Side-chain replacements in a minibinder against a family 4 glycosyltransferase

The target was a glycosyltransferase family 4 protein from Oscillatoriales, possibly a single domain of it, with the sequence: MSPKEIPADVKKLKLFYAGSLVQSKGVGDILRAVPKLKERNISVHLKMAGTGEEEFFTRRVEELQIKDYVEFMGLVLTHTLEPLMRESDIVLVTSRHEYPEGFPLTIQHALRTRTPIVASDHPMFKTHLKHGVNSMIFEAGNSQALAECIENLVSDSALYHNISVASHSTWHELRLPVKWAELIDRWLDDSPESKQWLFENRLASEYYNQKSSD

The starting design was a minibinder of 71 residues: SQARKQRIVDELARQAQKEVDEILASNLSPAEKQRRKREVSNFLLGLYMAARKNGLDTKLTEKAMADAEKI

Predicted complex (target, then binder):
Amino acid sequence: MSPKEIPADVKKLKLFYAGSLVQSKGVGDILRAVPKLKERNISVHLKMAGTGEEEFFTRRVEELQIKDYVEFMGLVLTHTLEPLMRESDIVLVTSRHEYPEGFPLTIQHALRTRTPIVASDHPMFKTHLKHGVNSMIFEAGNSQALAECIENLVSDSALYHNISVASHSTWHELRLPVKWAELIDRWLDDSPESKQWLFENRLASEYYNQKSSD
Amino acid sequence: SQARKQRIVDELARQAQKEVDEILASNLSPAEKQRRKREVSNFLLGLYMAARKNGLDTKLTEKAMADAEKI
Repeated sequence: MSPKEIPADVKKLKLFYAGSLVQSKGVGDILRAVPKLKERNISVHLKMAGTGEEEFFTRRVEELQIKDYVEFMGLVLTHTLEPLMRESDIVLVTSRHEYPEGFPLTIQHALRTRTPIVASDHPMFKTHLKHGVNSMIFEAGNSQALAECIENLVSDSALYHNISVASHSTWHELRLPVKWAELIDRWLDDSPESKQWLFENRLASEYYNQKSSD
Repeated sequence: SQARKQRIVDELARQAQKEVDEILASNLSPAEKQRRKREVSNFLLGLYMAARKNGLDTKLTEKAMADAEKI
């Protein structure tokens, strides 16, 4: 996919979240950032894909008076995630430190679409995400810092574009750990289907095996 | 079984730990050390992800990951 350009109109900034709708994933922090962005003349359309504490967060949306800015989509099909991210201006990955992240597939998908990521400073995200280089990073749980990251990103066309450009190299660095995870997971499963998958994919992992055979 | 899976993950972590220790103790050039660090760190992160997906203990894997950062 080609690199993305800064959105022309911040009066309709498209934000996307995919994941469990729980506070430990930072959903409340995203919602509290919406009125802060409105104060900065940035009007958003926030799509939230996933399930969880929907009734609680719907009530929070009403309390914050942001109903017109937030769409709860429910569960979406996995193959629709990248199209949804690509049509968005920013992908949000906001987990608080207490959430036990394995590396989220959301980041992998967003990098493939070149849509800029605004992520929390969760240790697992920081293994490959660097503020101002390939993403914007904010202090987990800090809705003011989240709003500032979004504002800075959409106020600087070079920054927005450069983060979108950097997504491919970041995705490449992340690809090998994910391939290892898939290979190891299939090996642990030890089913006929997993053995066939390993056989069909052995060439994709050959770099590491090539060094072992020397 | 979970016990079998745990043994496999721990053995892979021990093998990776041995590679980390060998790099740390080596007289390899800084560039070669960083190349090997990148390879073992990519493997360890993949092992960590697979272990977590399977609900397995990650302590040996995390130790090797932390020691790899010392390279």

The site was largely helical. The binder's second helix lay along a nonpolar stretch of the target formed by Leu176, Pro177, Trp180, Ala181 and Ile184, and also reached Asp185, Met124 and the loop from Pro100 to Phe103. Its first helix covered target Trp187 and Leu188. All structures and outcomes came from comparing computer predictions, and none was measured. Each trial made replacements in the best design so far, termed the parent.

Trial 1 combined L45I+R52G in the second helix. Binder Leu45 had rested on target Pro177, while Arg52 had lain against the loop from Pro100 to Gly102, hydrogen bonding to the Pro100 backbone. The pair appeared beneficial to predicted binding and was carried forward. Ile45 reached target Thr127 and His128 as well as Pro177, whereas Gly52 only grazed the target. Binder Tyr48 also gained contact with target Thr127, and Met49 with Val178. The broader packing may have outweighed the lost hydrogen bond, although neither replacement was tested alone.

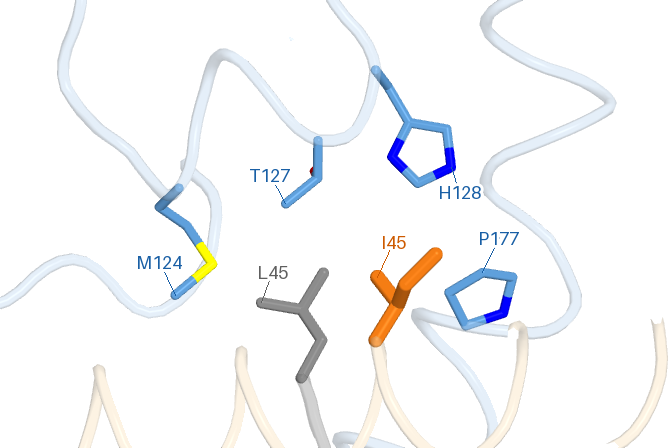
L45I beside target Met124, Thr127, His128 and Pro177, with the old side chain in gray, the new one in orange and target residues in blue. Only one of the repeated predictions is pictured each time, with dashes for its possible hydrogen bonds; some don't hold up in repeat predictions, and the text doesn't count them.

Trial 2 made I45L+Y48L. Binder Ile45 had touched target Thr127, His128 and Pro177, and Tyr48 had covered Pro123, Met124 and Thr127. Modelled in complex with the target, the variant was seemingly a far weaker binder, and the parent was retained. Leu45 kept only Pro177 and Leu48 only Met124, the binder shifted, and its Met49 lost target Met124. The two leucines probably covered this patch less fully than the branched isoleucine and broad aromatic ring had.

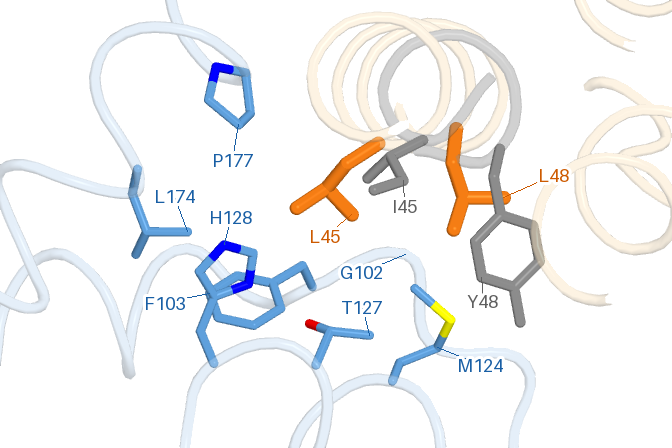
I45L+Y48L among target residues including Met124, Thr127, His128 and Pro177.

Trial 3 introduced I8N in the first helix, where binder Ile8 had packed against target Trp187 and Leu188. Given this replacement, binding was expected to improve, and the variant became the parent. Asn8 made only glancing contact with target Leu188 and Lys195. A polar side chain may suit a partly exposed position, but the contacts did not explain the gain.

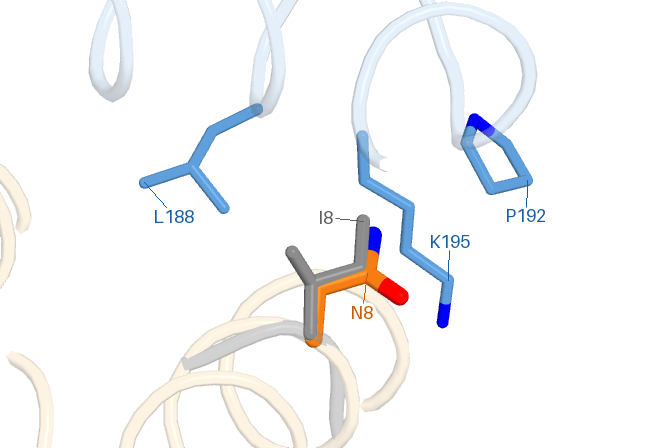
I8N near target Leu188, Pro192 and Lys195, with the old binder superposed on the new pose.

Trial 4 paired E22Q+R35K, one in each helix, at binder positions with no persistent target contact. The replacements appeared inconsequential for predicted binding and were not kept. Neither Gln22 nor Lys35 engaged the target, as might be expected of conservative changes away from the interface.

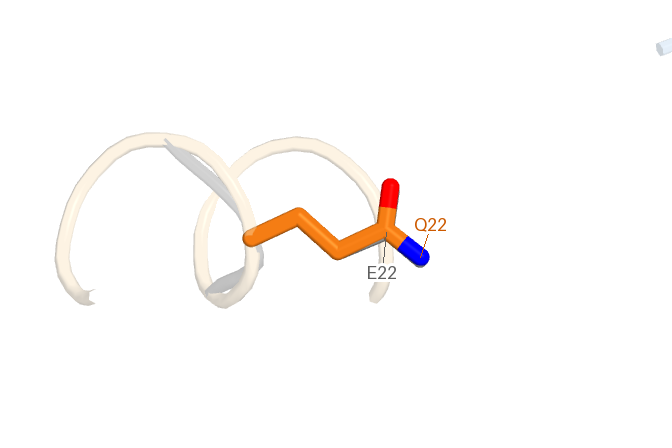
E22Q, with the old binder superposed on the new pose and no target residue near enough to be drawn.

Trial 5 made R36T in the second helix, where binder Arg36 had only brushed target Asn209. The modelled variant was seemingly a much weaker binder and was set aside. Thr36 had no stable contact, and the binder moved on the target. So slight a contact did not account for the loss. Threonine favors helices less than arginine and also removes a positive charge, and either might have mattered.

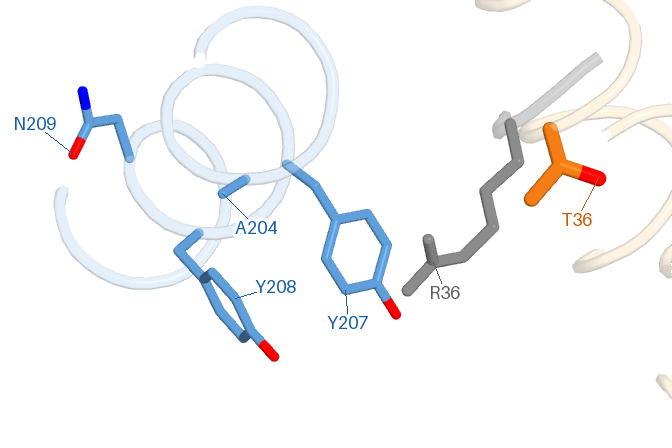
R36T near target Ala204, Tyr207, Tyr208 and Asn209.

Trial 6 combined E11D+R36L, changing the same arginine together with binder Glu11, a first-helix residue without a regular target partner. Binding was expected to be greatly diminished, and the parent stood. Neither new residue held a contact, the binder again shifted, and its Tyr48 lost target Thr127. Because leucine suits helices well, a need for arginine's charge or reach would fit both trials better than helix stability alone, although Asp11 may have contributed here.

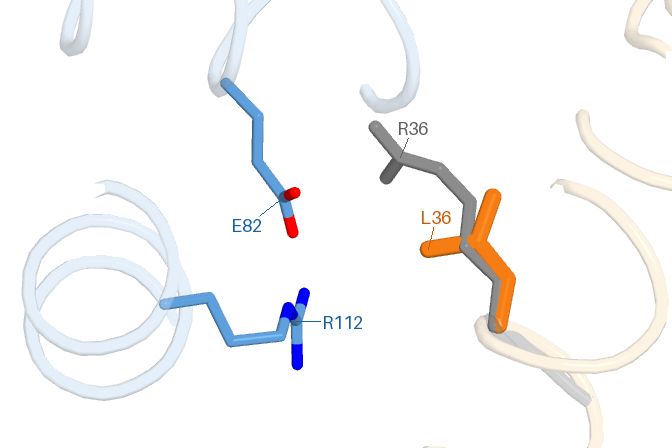
R36L with target Glu82 and Arg112, the old binder being superposed on the new pose.

Trial 7 made E19T+E39Q. Neither binder Glu19, in the first helix, nor Glu39, in the second, touched the target consistently in the parent, although Glu39 had hydrogen bonded to target Tyr207 in the starting design. The pair appeared to make little difference to predicted binding and was not adopted. Thr19 remained out of contact and Gln39 merely skimmed target Tyr207 and Gln210, suggesting that both positions were peripheral.

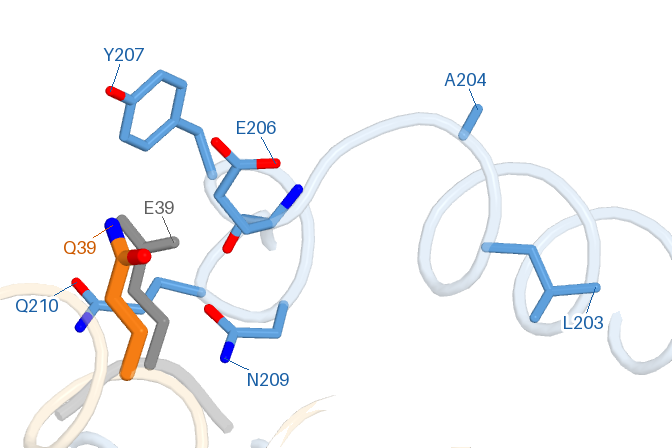
E39Q near target residues including Tyr207, Asn209 and Gln210.

Trial 8 introduced R36Y+Y48N in the second helix. Binder Arg36 had lightly touched target Asn209, and Tyr48 had lain on Met124 and Thr127. In the prediction the variant was seemingly a far weaker binder, and it was discarded. It could not be placed reliably on the target, so no new contacts could be assigned. The result agreed with the earlier losses involving these positions, without separating their effects.

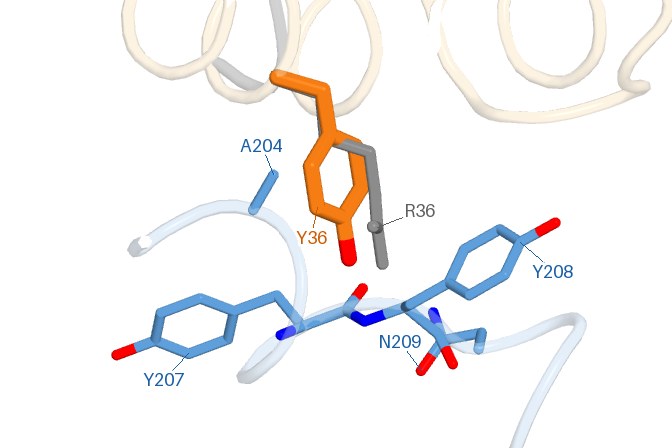
R36Y near target Ala204, Tyr207, Tyr208 and Asn209, with the variant superposed on the parent's pose.

Trial 9 made L24K+E39A, at binder positions in the first and second helices that lacked lasting target contacts. Given these replacements, expected binding was essentially unaltered, and the parent was kept. Lys24 and Ala39 likewise found no partner, which suggested that the acidic group at position 39 was dispensable.

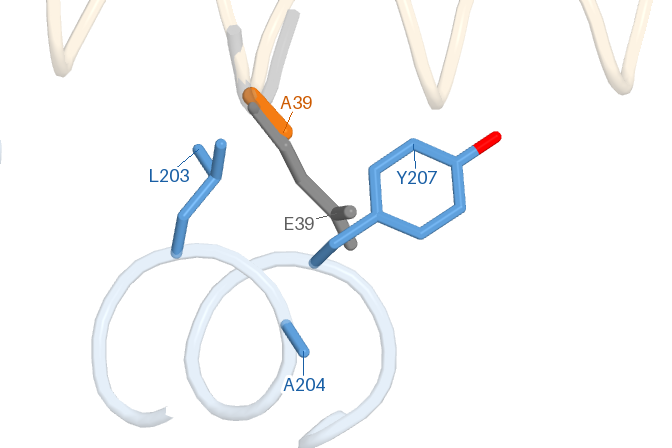
E39A near target Leu203, Ala204 and Tyr207.

Trial 10 combined K5R+E39D. Binder Lys5, in the first helix, had packed against target Leu188 and formed a salt bridge with Asp189, while Glu39 had no steady partner. The pair appeared neutral for predicted binding and was not carried forward. Arg5 reproduced both interactions and Asp39 added none. Lysine and arginine each carry a positive charge on a long nonpolar stem, which probably made them interchangeable here.

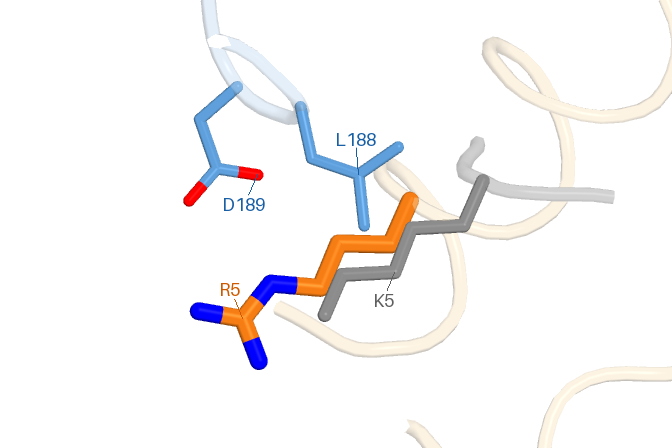
K5R beside target Leu188 and Asp189.

Trial 11 made E22Q+E39Q+K53P. Neither glutamate had engaged the target, whereas binder Lys53, in the second helix, had packed and formed a salt bridge with target Asp185 and shared a backbone hydrogen bond with Glu101. Modelled with the target, the variant was seemingly a much weaker binder and was rejected. No dependable arrangement of the complex emerged. Both glutamines had been tolerated in other combinations, so suspicion fell on the proline, which removes the charge and lacks the amide hydrogen a helix uses, though it was not tested alone.

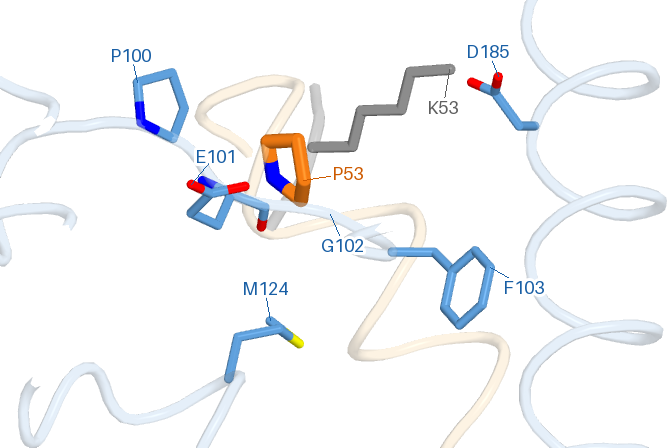
K53P near target Glu101, Phe103, Met124 and Asp185, with the variant superposed on the parent's pose.

Trial 12 paired E19D+M49Y. Binder Glu19 had been out of contact, while Met49, in the second helix, had sat among target Phe103, Met124, Pro177 and Ala181. With these replacements binding was expected to improve, and both entered the parent. Tyr49 packed against Phe103, Met124, Thr127, Leu174 and Ala181 and hydrogen bonded to Thr127 and His128. Asp19 made no contact, so fuller occupation of this pocket by an aromatic ring was the likelier, though unisolated, explanation.

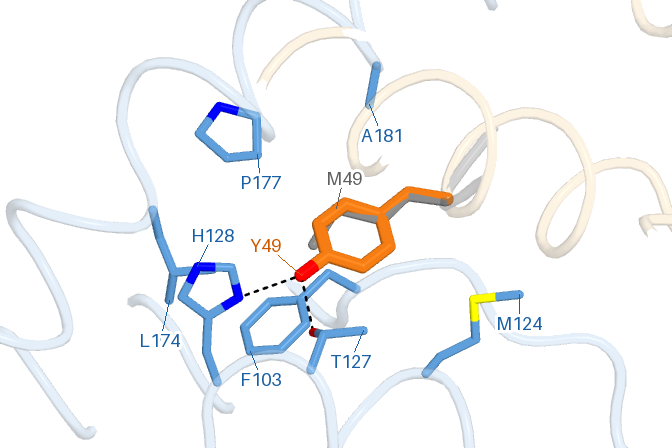
M49Y among target Phe103, Met124, Thr127, His128, Leu174, Pro177 and Ala181.

Trial 13 made N42F+Y49H in the second helix. Binder Asn42 had rested on target Leu176 and Pro177, and Tyr49 had occupied the pocket just described. The pair appeared strongly detrimental to predicted binding and was dropped. Phe42 touched the same residues as the asparagine. His49 kept the Thr127 hydrogen bond and reached Gly102, but lost Leu174, Ala181 and the bond to His128. A smaller, more polar ring may have filled the pocket poorly, although a cost from the bulk of Phe42 could not be excluded.

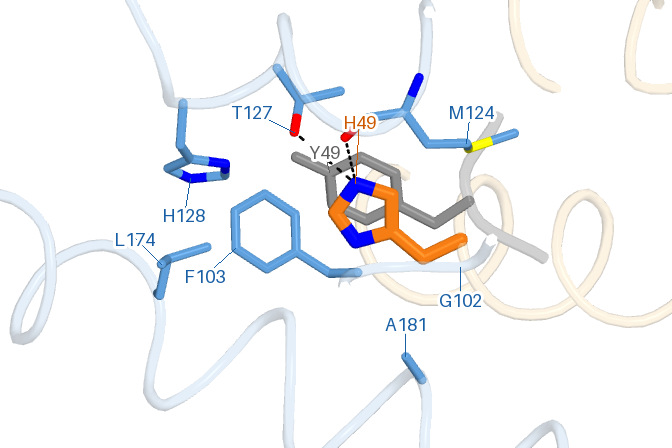
Y49H among target residues including Gly102, Phe103, Met124, Thr127 and Leu174.

Trial 14 combined L12Y+L56V. Binder Leu12, in the first helix, had packed against target Ile184 and Trp187, and Leu56, in a loop, had grazed Leu188. The modelled variant was seemingly a weaker binder, and the parent remained. Tyr12 retained only Ile184, Val56 made no regular contact, and binder Asn8 lost the contact it had with target Trp187 in this parent. The rigid tyrosine ring may have eased the first helix away from Trp187, but the shorter valine could also have played a part.

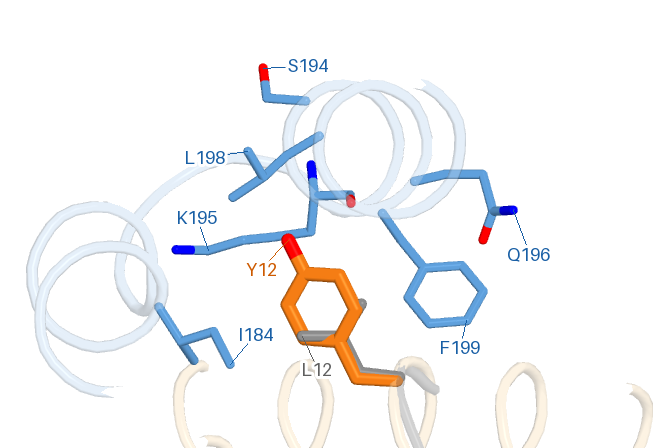
L12Y near target Ile184, Lys195, Leu198 and Phe199, with the old binder superposed on the new pose.

Trial 15 made L12M+N54L, changing the same leucine along with binder Asn54, which had hydrogen bonded to target Asp185 from the second helix. Expected binding was about the same, and the variant was not kept. Met12 touched Ile184, Trp187 and additionally Leu188. Leu54 only brushed Asp185 and Leu188, and binder Ala50 and Lys53 ceased to pack against Asp185. A gain from the flexible methionine may have offset these losses, or both effects may have been small.

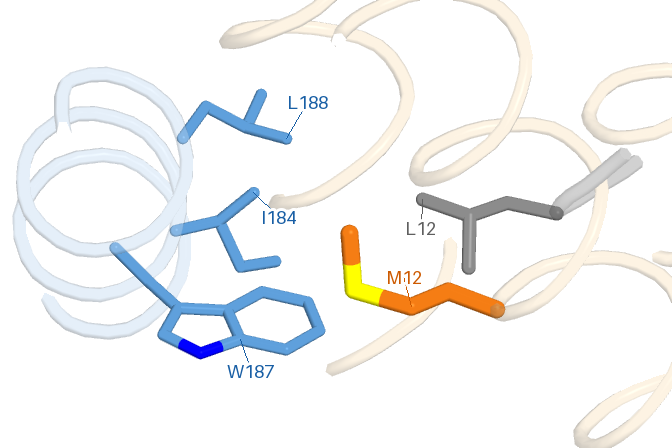
L12M beside target Ile184, Trp187 and Leu188.

Trial 16 introduced R4F+L47D. Binder Arg4, in the first helix, had hydrogen bonded to the backbone of target Leu188, and Leu47, in the second, had lain against Ile184. The pair appeared highly detrimental to predicted binding and was discarded. The variant's position on the target was too uncertain for contacts to be read. Placing a carboxylate against a nonpolar surface is usually costly, and a phenylalanine side chain cannot donate arginine's hydrogen bond, so either replacement could have been responsible.

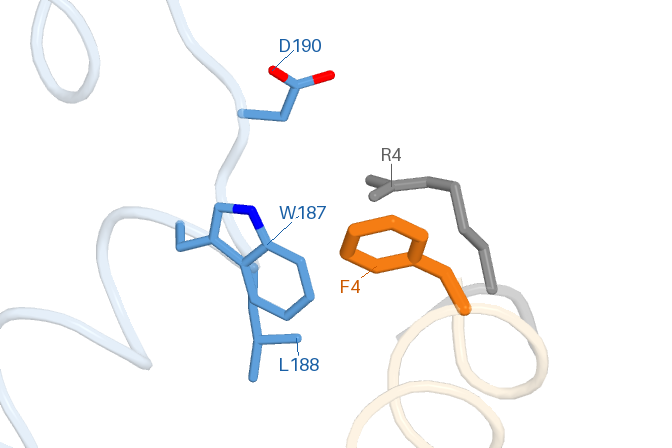
R4F near target Trp187, Leu188 and Asp190, with the variant superposed on the parent's pose.

Trial 17 made E39D+I45F+Y49F in the second helix. Binder Glu39 had no steady partner, Ile45 had touched target His128 and Pro177, and Tyr49 had filled its pocket while hydrogen bonding to Thr127 and His128. Modelled in the complex, the variant was seemingly a stronger binder and was adopted. Phe45 added contact with Thr127. Phe49 gave up the hydrogen bonds but kept the tyrosine's packing partners and gained Gly102 and Pro177, while Asp39 stayed out of contact. Nonpolar packing by the two rings probably mattered more than the hydroxyl, although the individual contributions were not resolved.

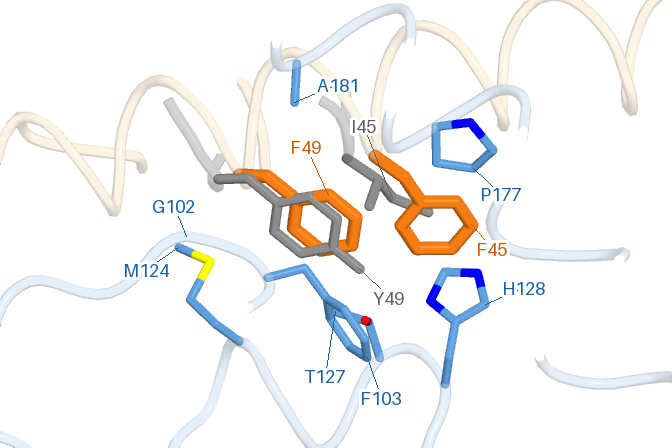
I45F+Y49F among target Gly102, Phe103, Met124, Thr127, His128, Pro177 and Ala181.

This variant was the best design overall, with a confidently modelled interface and predicted binding far better than that of the starting design. It carried I8N+E19D+E39D+L45F+M49F+R52G, giving the sequence: SQARKQRNVDELARQAQKDVDEILASNLSPAEKQRRKRDVSNFLFGLYFAAGKNGLDTKLTEKAMADAEKI

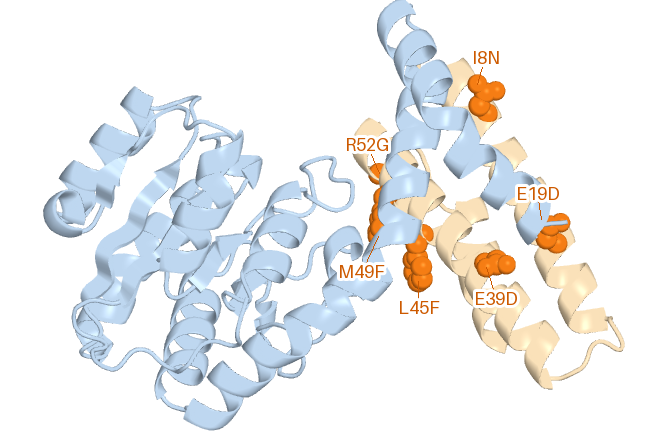
The final complex, with the target in pale blue, the binder in pale orange and the side chains that differ from the start as orange spheres.

Taken together, the predictions favored a binder whose second helix presented aromatic side chains to the target surface around Phe103, Met124, Thr127, His128 and Pro177. The best combination had phenylalanine at binder positions 45 and 49 and tyrosine at 48, and needed no side-chain hydrogen bond from position 49. Alongside these, binder Asn42 met target Leu176 and Pro177, the nonpolar Phe43, Leu47 and Ala50 surrounded Ile184, and Lys53 and Asn54 supplied polar partners for Asp185. In the first helix, which covered target Trp187 and Leu188, the favored designs had arginine at 4, a long basic residue at 5, asparagine at 8 and leucine at 12, where methionine was also tolerated.

The predictions further favored keeping binder Arg36 despite its slight contact, whereas positions 19, 22, 24, 35 and 39 accepted the changes tried and Arg52 could be given up. They disfavored variants with a smaller, nonaromatic residue at 48, histidine at 49 together with phenylalanine at 42, tyrosine at 12, aspartate at 47 together with phenylalanine at 4, or proline at 53, although each of these cautions came from replacements made in combination.